# A minibinder against an archaeal DUF4258 domain-containing protein

The starting design is a 69-residue minibinder whose two helices and long connecting loop lie against the target, a DUF4258 domain-containing protein from Archaea. All structures and binding outcomes here are computed predictions, not measurements.

Target sequence: MKNAQEKYLEGLKRKLATYTKKDIQFNEPHFTQQMIMREGKKKEVIYHLLNPEKLVYAYKQEGKYGDTVHSLHFKVNEVRTLRLPVIFDRNNKKSLYILTYIMRYRSWQNMIKKKDEY

Starting design: SRERRRILEALEEAYNAVADAQAELPIGNIPPAYSSLSTYGNYSPELKELDARMERIMQELRAMIRELQ

In silico complex, binder last:
Amino acid sequence: MKNAQEKYLEGLKRKLATYTKKDIQFNEPHFTQQMIMREGKKKEVIYHLLNPEKLVYAYKQEGKYGDTVHSLHFKVNEVRTLRLPVIFDRNNKKSLYILTYIMRYRSWQNMIKKKDEY
Amino acid sequence: SRERRRILEALEEAYNAVADAQAELPIGNIPPAYSSLSTYGNYSPELKELDARMERIMQELRAMIRELQ
Repeated sequence: MKNAQEKYLEGLKRKLATYTKKDIQFNEPHFTQQMIMREGKKKEVIYHLLNPEKLVYAYKQEGKYGDTVHSLHFKVNEVRTLRLPVIFDRNNKKSLYILTYIMRYRSWQNMIKKKDEY
Repeated sequence: SRERRRILEALEEAYNAVADAQAELPIGNIPPAYSSLSTYGNYSPELKELDARMERIMQELRAMIRELQ
């Protein structure tokens, strides 16, 4: 039986599969500034969002205006994990709104472990 | 070496902690009006300076990590 996190990830992957490139909106200019500083590429971000096989961890939290923010974690390689906080379908429009670009060094498993210690 | 790996992991943890703290600033993580027009400029000069300081620390940590890898 799959645990709650695995079911959540599967649901996120299915939901992500319903979007196309035209649906993706970035929080500009902030997103691109952060991405460039982390030496990221927008094509790679779009690829992971639309082909979410590397989505390995996620959590949600209530945003400032009552929106649900999903922090998606993509395993880029053995050393790096890309965190993308997103909002689905804001303002009742088909959209995937990307808040910022965060590049991390530790594995997604360490993030789960730290949360569970409290 | 085992010592090098431990130092590298500690530096990576420090980088992640600063990145997480920076992500909590209202400059970059929660768009106030869902606008891409940079309404973040409403944040105080103190928060903007703190963001810049965190960025400089992260770049130094990244440089150290790269030297050890």

Binder E12, Y15 and N16 in helix 1 gather around target Y105, joined by I65 from helix 2. Binder D20 forms salt bridges with target R83 and R104, and binder R62 and R66 with target E39. Each variant is compared with the parent sequence, the best design so far.

## The helices and their connecting loop

What does S1->D/E12->Q/S38->D do to this design? The predicted effect is negative. Binder position 12, against target Y105, loses its charge, while two loop serines without stable contacts become acids. The variant has no reliable placement, so the cause stays open.

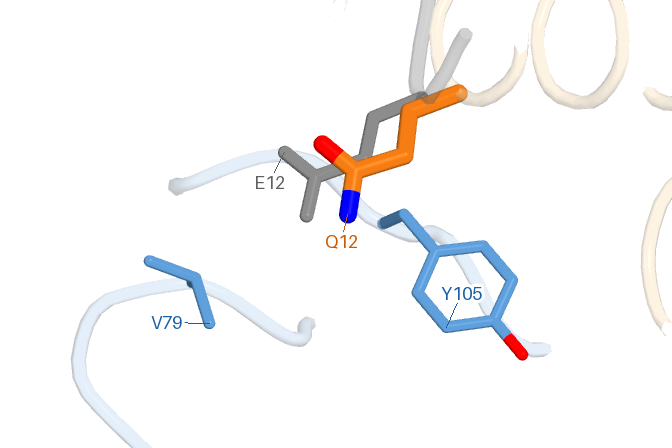
E12->Q is shown near target V79 and Y105, with the old side chain gray, the new one orange and target residues blue. Throughout, dashed lines are the polar contacts of just the one model drawn; the discussion ignores those that don't recur across predictions.

How about E12->D/I27->L/N29->Y, all in helix 1? This is a poorer predicted binder, with an uncertain pose. Aspartate may be too short to reach target Y105, but the other edits also reshape side chains that graze target H30, L99 and T100.

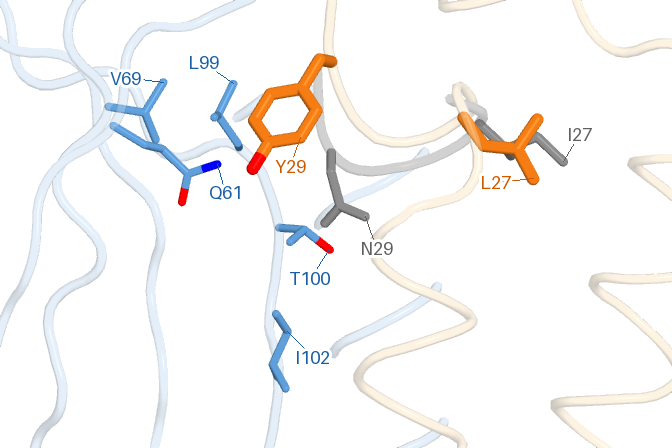
N29->Y and I27->L are overlaid on the parent pose near target Q61, V69, L99, T100 and I102.

What happens with I65->A alone? The predicted effect is negative, and no clear pose emerges. Binder I65 rests against target Y105, so alanine probably offers that ring too little nonpolar surface.

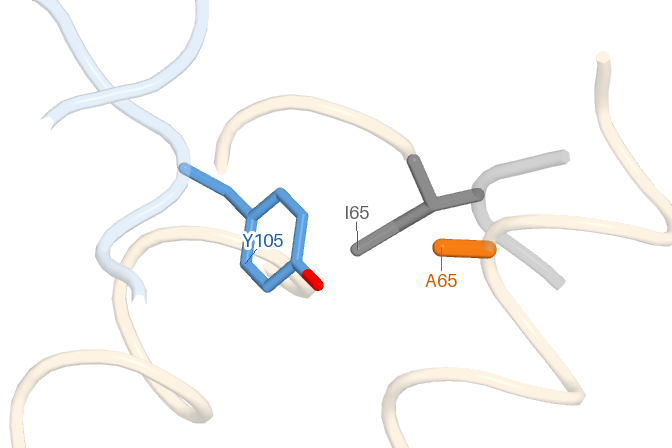
I65->A is shown beside target Y105.

Where does E13->D/Q59->W/Q69->Y lead? It gives a poorer predicted binder. The acid that pairs with target K114 shortens, and large rings replace glutamines that brush target M37, R38 and V79. The new contacts are too uncertain to explain the result.

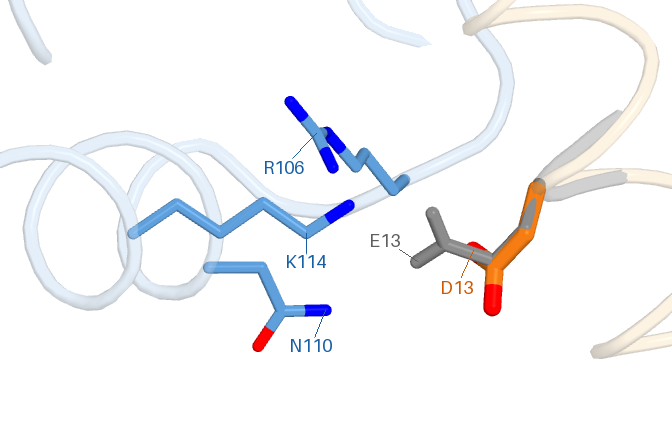
E13->D is overlaid on the parent pose near target R106, N110 and K114.

What would you expect from D20->P/S36->R/L37->A? The predicted effect is strongly negative. Proline removes the acid that pairs with target R83 and R104 and may distort helix 1. Neither original loop residue holds the target, so proline is the natural suspect, though it is not isolated and the pose is unresolved.

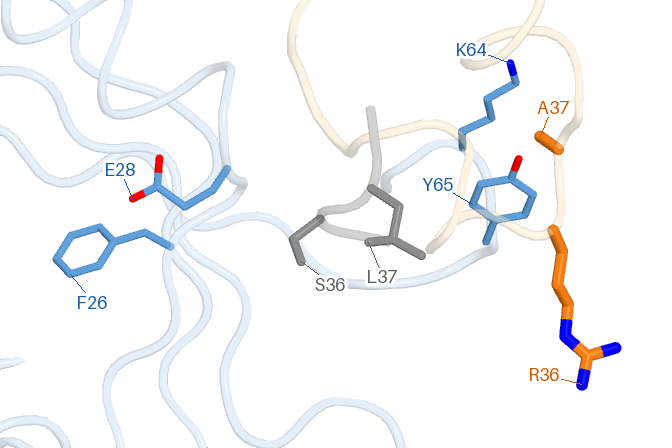
S36->R and L37->A are overlaid on the parent pose near target F26, E28, K64 and Y65.

And P26->D/S38->D/R53->A? This is a far better predicted binder and becomes the parent sequence. None of the old residues has a lasting target contact. Now binder D26 in helix 1 packs against and hydrogen-bonds to target H30 and T100. Binder D38 in the loop lies along target N27 to H30 and hydrogen-bonds to the H30 backbone, a job well suited to a short carboxylate. Binder A53 in helix 2 stays out of contact.

The pose also shifts. Binder A23 gains target I102, and binder E24 and I27 gain target Q61, while binder G28 loses its bond to target H30 and binder P31 leaves target Y97 and L99. Removing a helical proline may help too, but no edit can claim the gain alone, and S38->D has already appeared in a poorer variant.

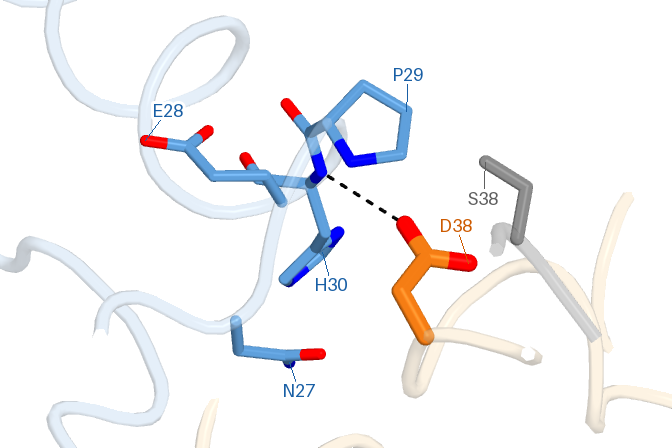
S38->D is shown with target N27, E28, P29 and H30.

## Along helix 1 and its neighbours

Does N16->T matter? Its predicted effect is strongly negative. Binder N16 lies against target R104 and Y105 and hydrogen-bonds to target S107 and the Y105 backbone. Threonine keeps the R104 contact and backbone bond but loses the rest, suggesting that the amide's reach matters. A new salt bridge from binder E24 to target R83 does not compensate.

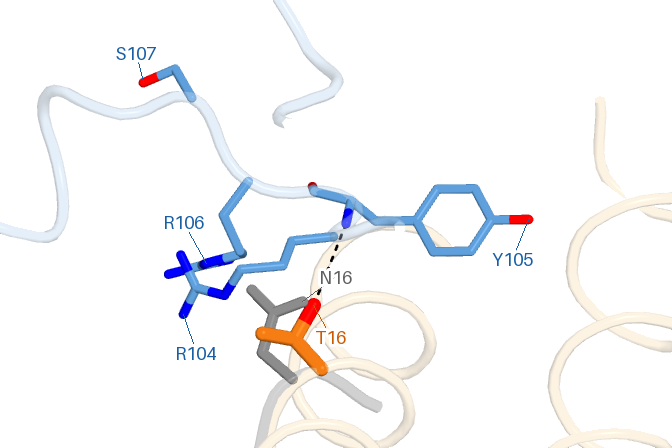
N16->T is shown with target R104, Y105, R106 and S107.

What does N29->Y do by itself? It makes a poorer predicted binder. Neither side chain holds the target, but binder D38 loses its packing against target H30, so the cost may be indirect.

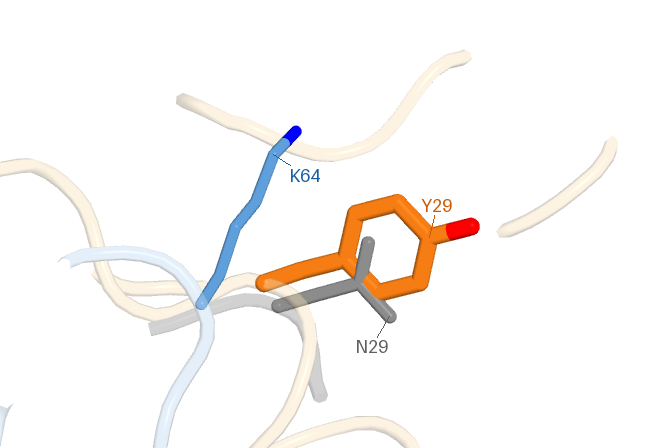
N29->Y is shown near target K64.

How does N16->H/D20->Q/R62->H fare? It is a far poorer predicted binder, with no dependable pose. The edits replace the amide beside target Y105, neutralize the partner of target R83 and R104, and remove an arginine paired with target E39. Any of these could contribute.

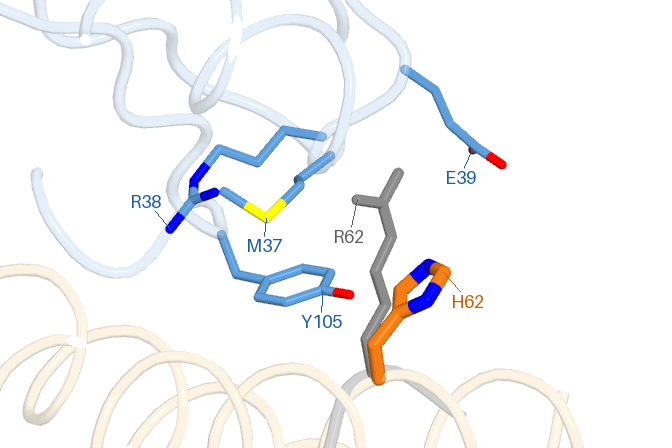
R62->H is overlaid on the parent pose near target M37, R38, E39 and Y105.

What follows from E12->I/P32->E/I65->V? A large negative effect is predicted. Two side chains flanking target Y105 change shape, and a loop proline against target Y65 becomes a flexible acid. Looser packing is plausible, but the variant cannot be placed well enough to tell.

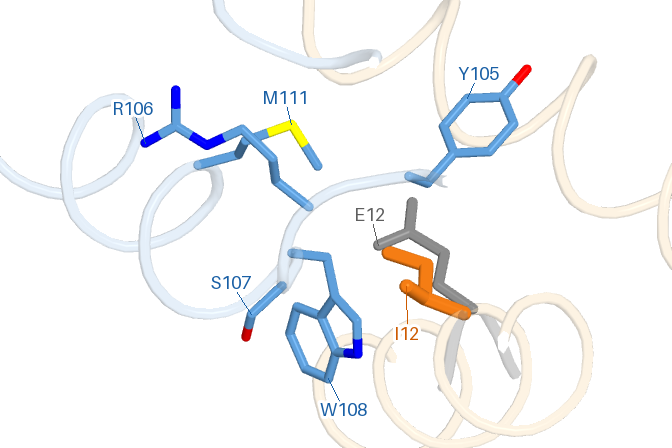
E12->I is shown with target Y105, R106, S107, W108 and M111.

What about D26->N/I30->A/N42->Y? The predicted effect is negative. Binder N26 keeps target H30 but loses T100. In the loop, alanine gives up isoleucine's nonpolar packing against target I87 and L99, while binder position 42 remains free. The pose shifts, and although binder E24 gains target R83, binder D38 loses target N27, E28 and the H30 backbone bond. These losses probably add up.

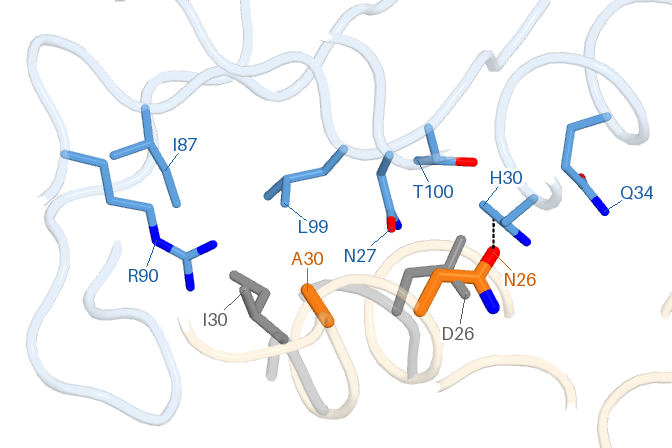
I30->A and D26->N are shown with target N27, H30, I87, L99 and T100.

How does the design respond to N16->Y/I27->L/Y40->L? It becomes a far poorer predicted binder, without a trustworthy pose. Tyrosine may crowd the site of binder N16, but the other edits also alter side chains that lie against target Q61, V69 and H30.

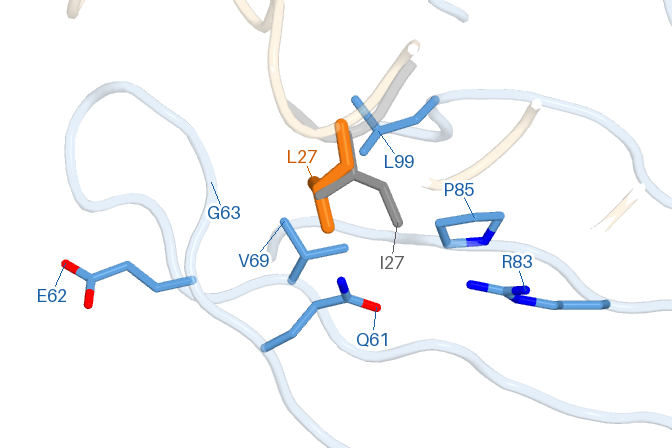
I27->L is overlaid on the parent pose near target Q61, V69, R83 and L99.

What comes of E12->F/N29->F/R66->L? The predicted effect is large and negative. Binder F12 keeps target Y105 and adds R106, yet binder I65 loses Y105. Leucine cannot preserve the salt bridge from binder R66 to target E39, and binder F29 finds no partner. The added nonpolar contact apparently fails to repay the losses.

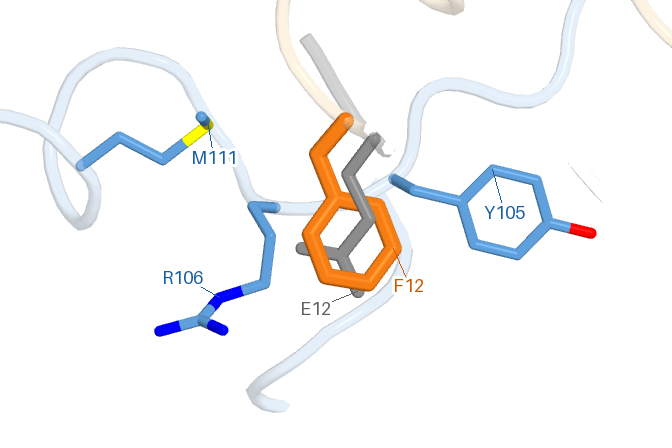
E12->F is shown with target Y105, R106 and M111.

## The loop and the rim of the interface

Does A33->E in the loop make a difference? It gives a better predicted binder and joins the parent sequence. Alanine touches target R90 and N91, whereas glutamate touches only N91. An acid near R90 might be favorable, but no salt bridge appears, and the contacts do not explain the gain.

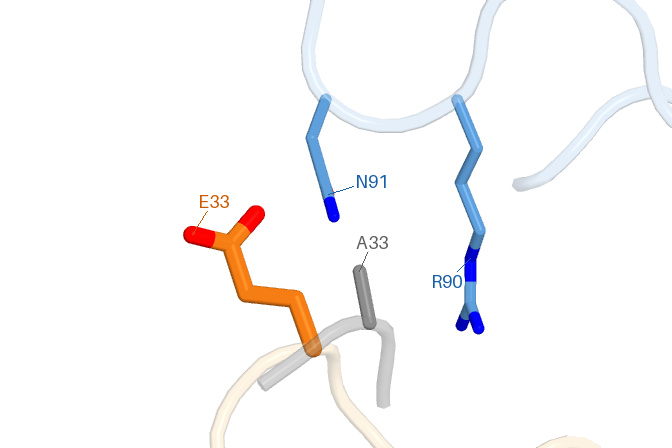
A33->E is shown with target R90 and N91.

What is the result of E12->Q/Y40->F/Y43->M? The predicted effect is about neutral, so the parent sequence stays. Binder Q12 still meets target Y105 and binder F40 still meets target H30, suggesting that the charge and hydroxyl are dispensable. Methionine loses only a glancing contact with H30.

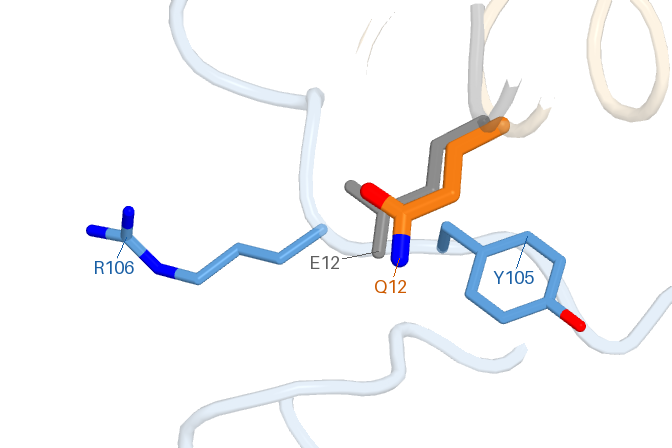
E12->Q is shown with target Y105 and R106.

And Y43->M/M54->L/Q69->E? The predicted effect is positive, and all three edits enter the parent sequence. Binder Y43 and Q69 only skim target H30 and Y105, respectively, and binder M54 in helix 2 has no lasting contact. None of the replacements holds the target, so the contacts leave this gain unexplained.

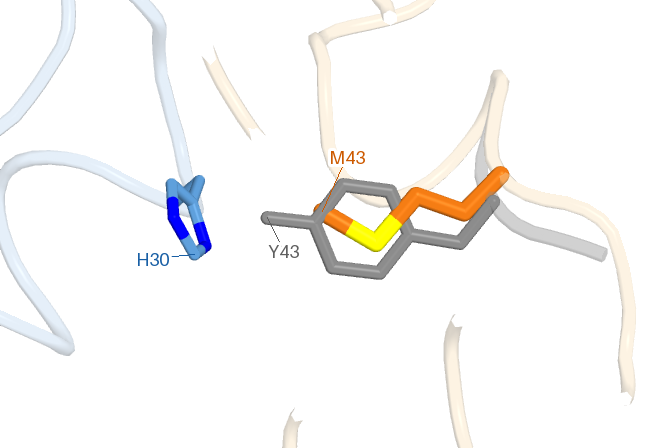
Y43->M is shown near target H30.

## Helix 2 and the far end of helix 1

How does G28->H/P32->F/R62->N compare? It is about as good a predicted binder and is not carried forward. Binder H28 only brushes target E62 and K64, and binder F32 takes proline's place against target Y65. Binder position 62 loses its salt bridge to target E39, but escapes the like charge of target R80 and hydrogen-bonds to target Y105, possibly an even trade.

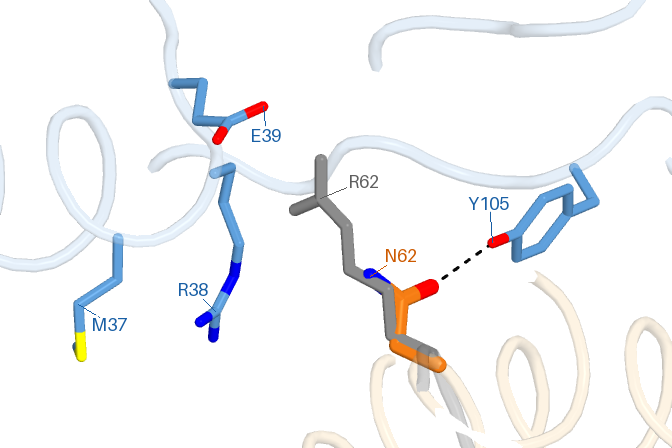
R62->N is shown with target M37, R38, E39 and Y105.

What does D26->H/E55->W/R62->F bring? The predicted effect is negative. Binder H26 keeps target H30 but loses T100, while W55 and F62 give up salt bridges to target R38 and E39. Binder N16, Q22 and A23 also lose contacts, though Q22 and E33 make new ones. The rings seem to be weak substitutes for the charged groups when introduced together.

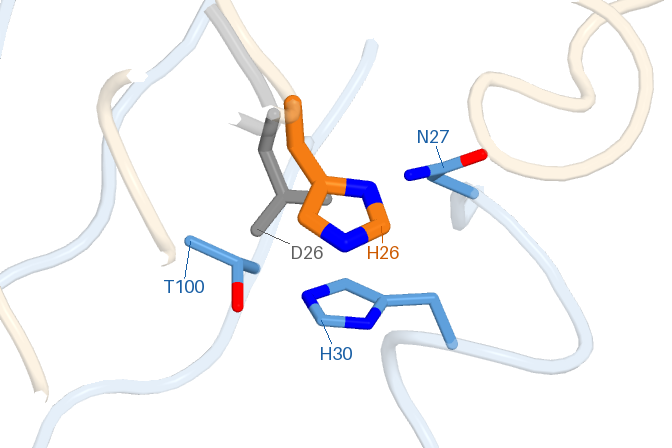
D26->H is shown with target N27, H30 and T100.

## The whole interface

The best design carries P26->D/A33->E/S38->D/Y43->M/R53->A/M54->L/Q69->E. It is a far better predicted binder than the start, with a confidently modelled interface.

Final design: SRERRRILEALEEAYNAVADAQAELDIGNIPPEYSSLDTYGNMSPELKELDAALERIMQELRAMIRELE

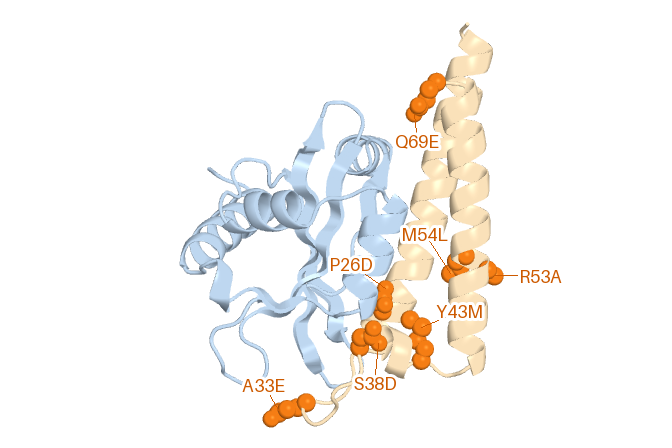
The final complex has the target in pale blue and the binder in pale orange, with side chains that differ from the start as orange spheres.

Around target Y105, the predictions favor asparagine at binder position 16 and isoleucine at 65, each supported by a single edit, with glutamate or glutamine at 12. Around target H30, they favor aspartates at binder 26 and 38 and an aromatic ring at 40. Grouped edits also support isoleucine at binder 30 against target I87 and L99, acids at binder 20 and 55 facing target arginines, and arginine at binder 66 facing target E39. Glutamate is preferred to alanine at binder 33, while 62 appears to accept arginine or asparagine.

The predictions argue against proline at binder 20, aromatic bulk at 29, trimming the isoleucines at 30 and 65, and trading salt bridges for nonpolar side chains.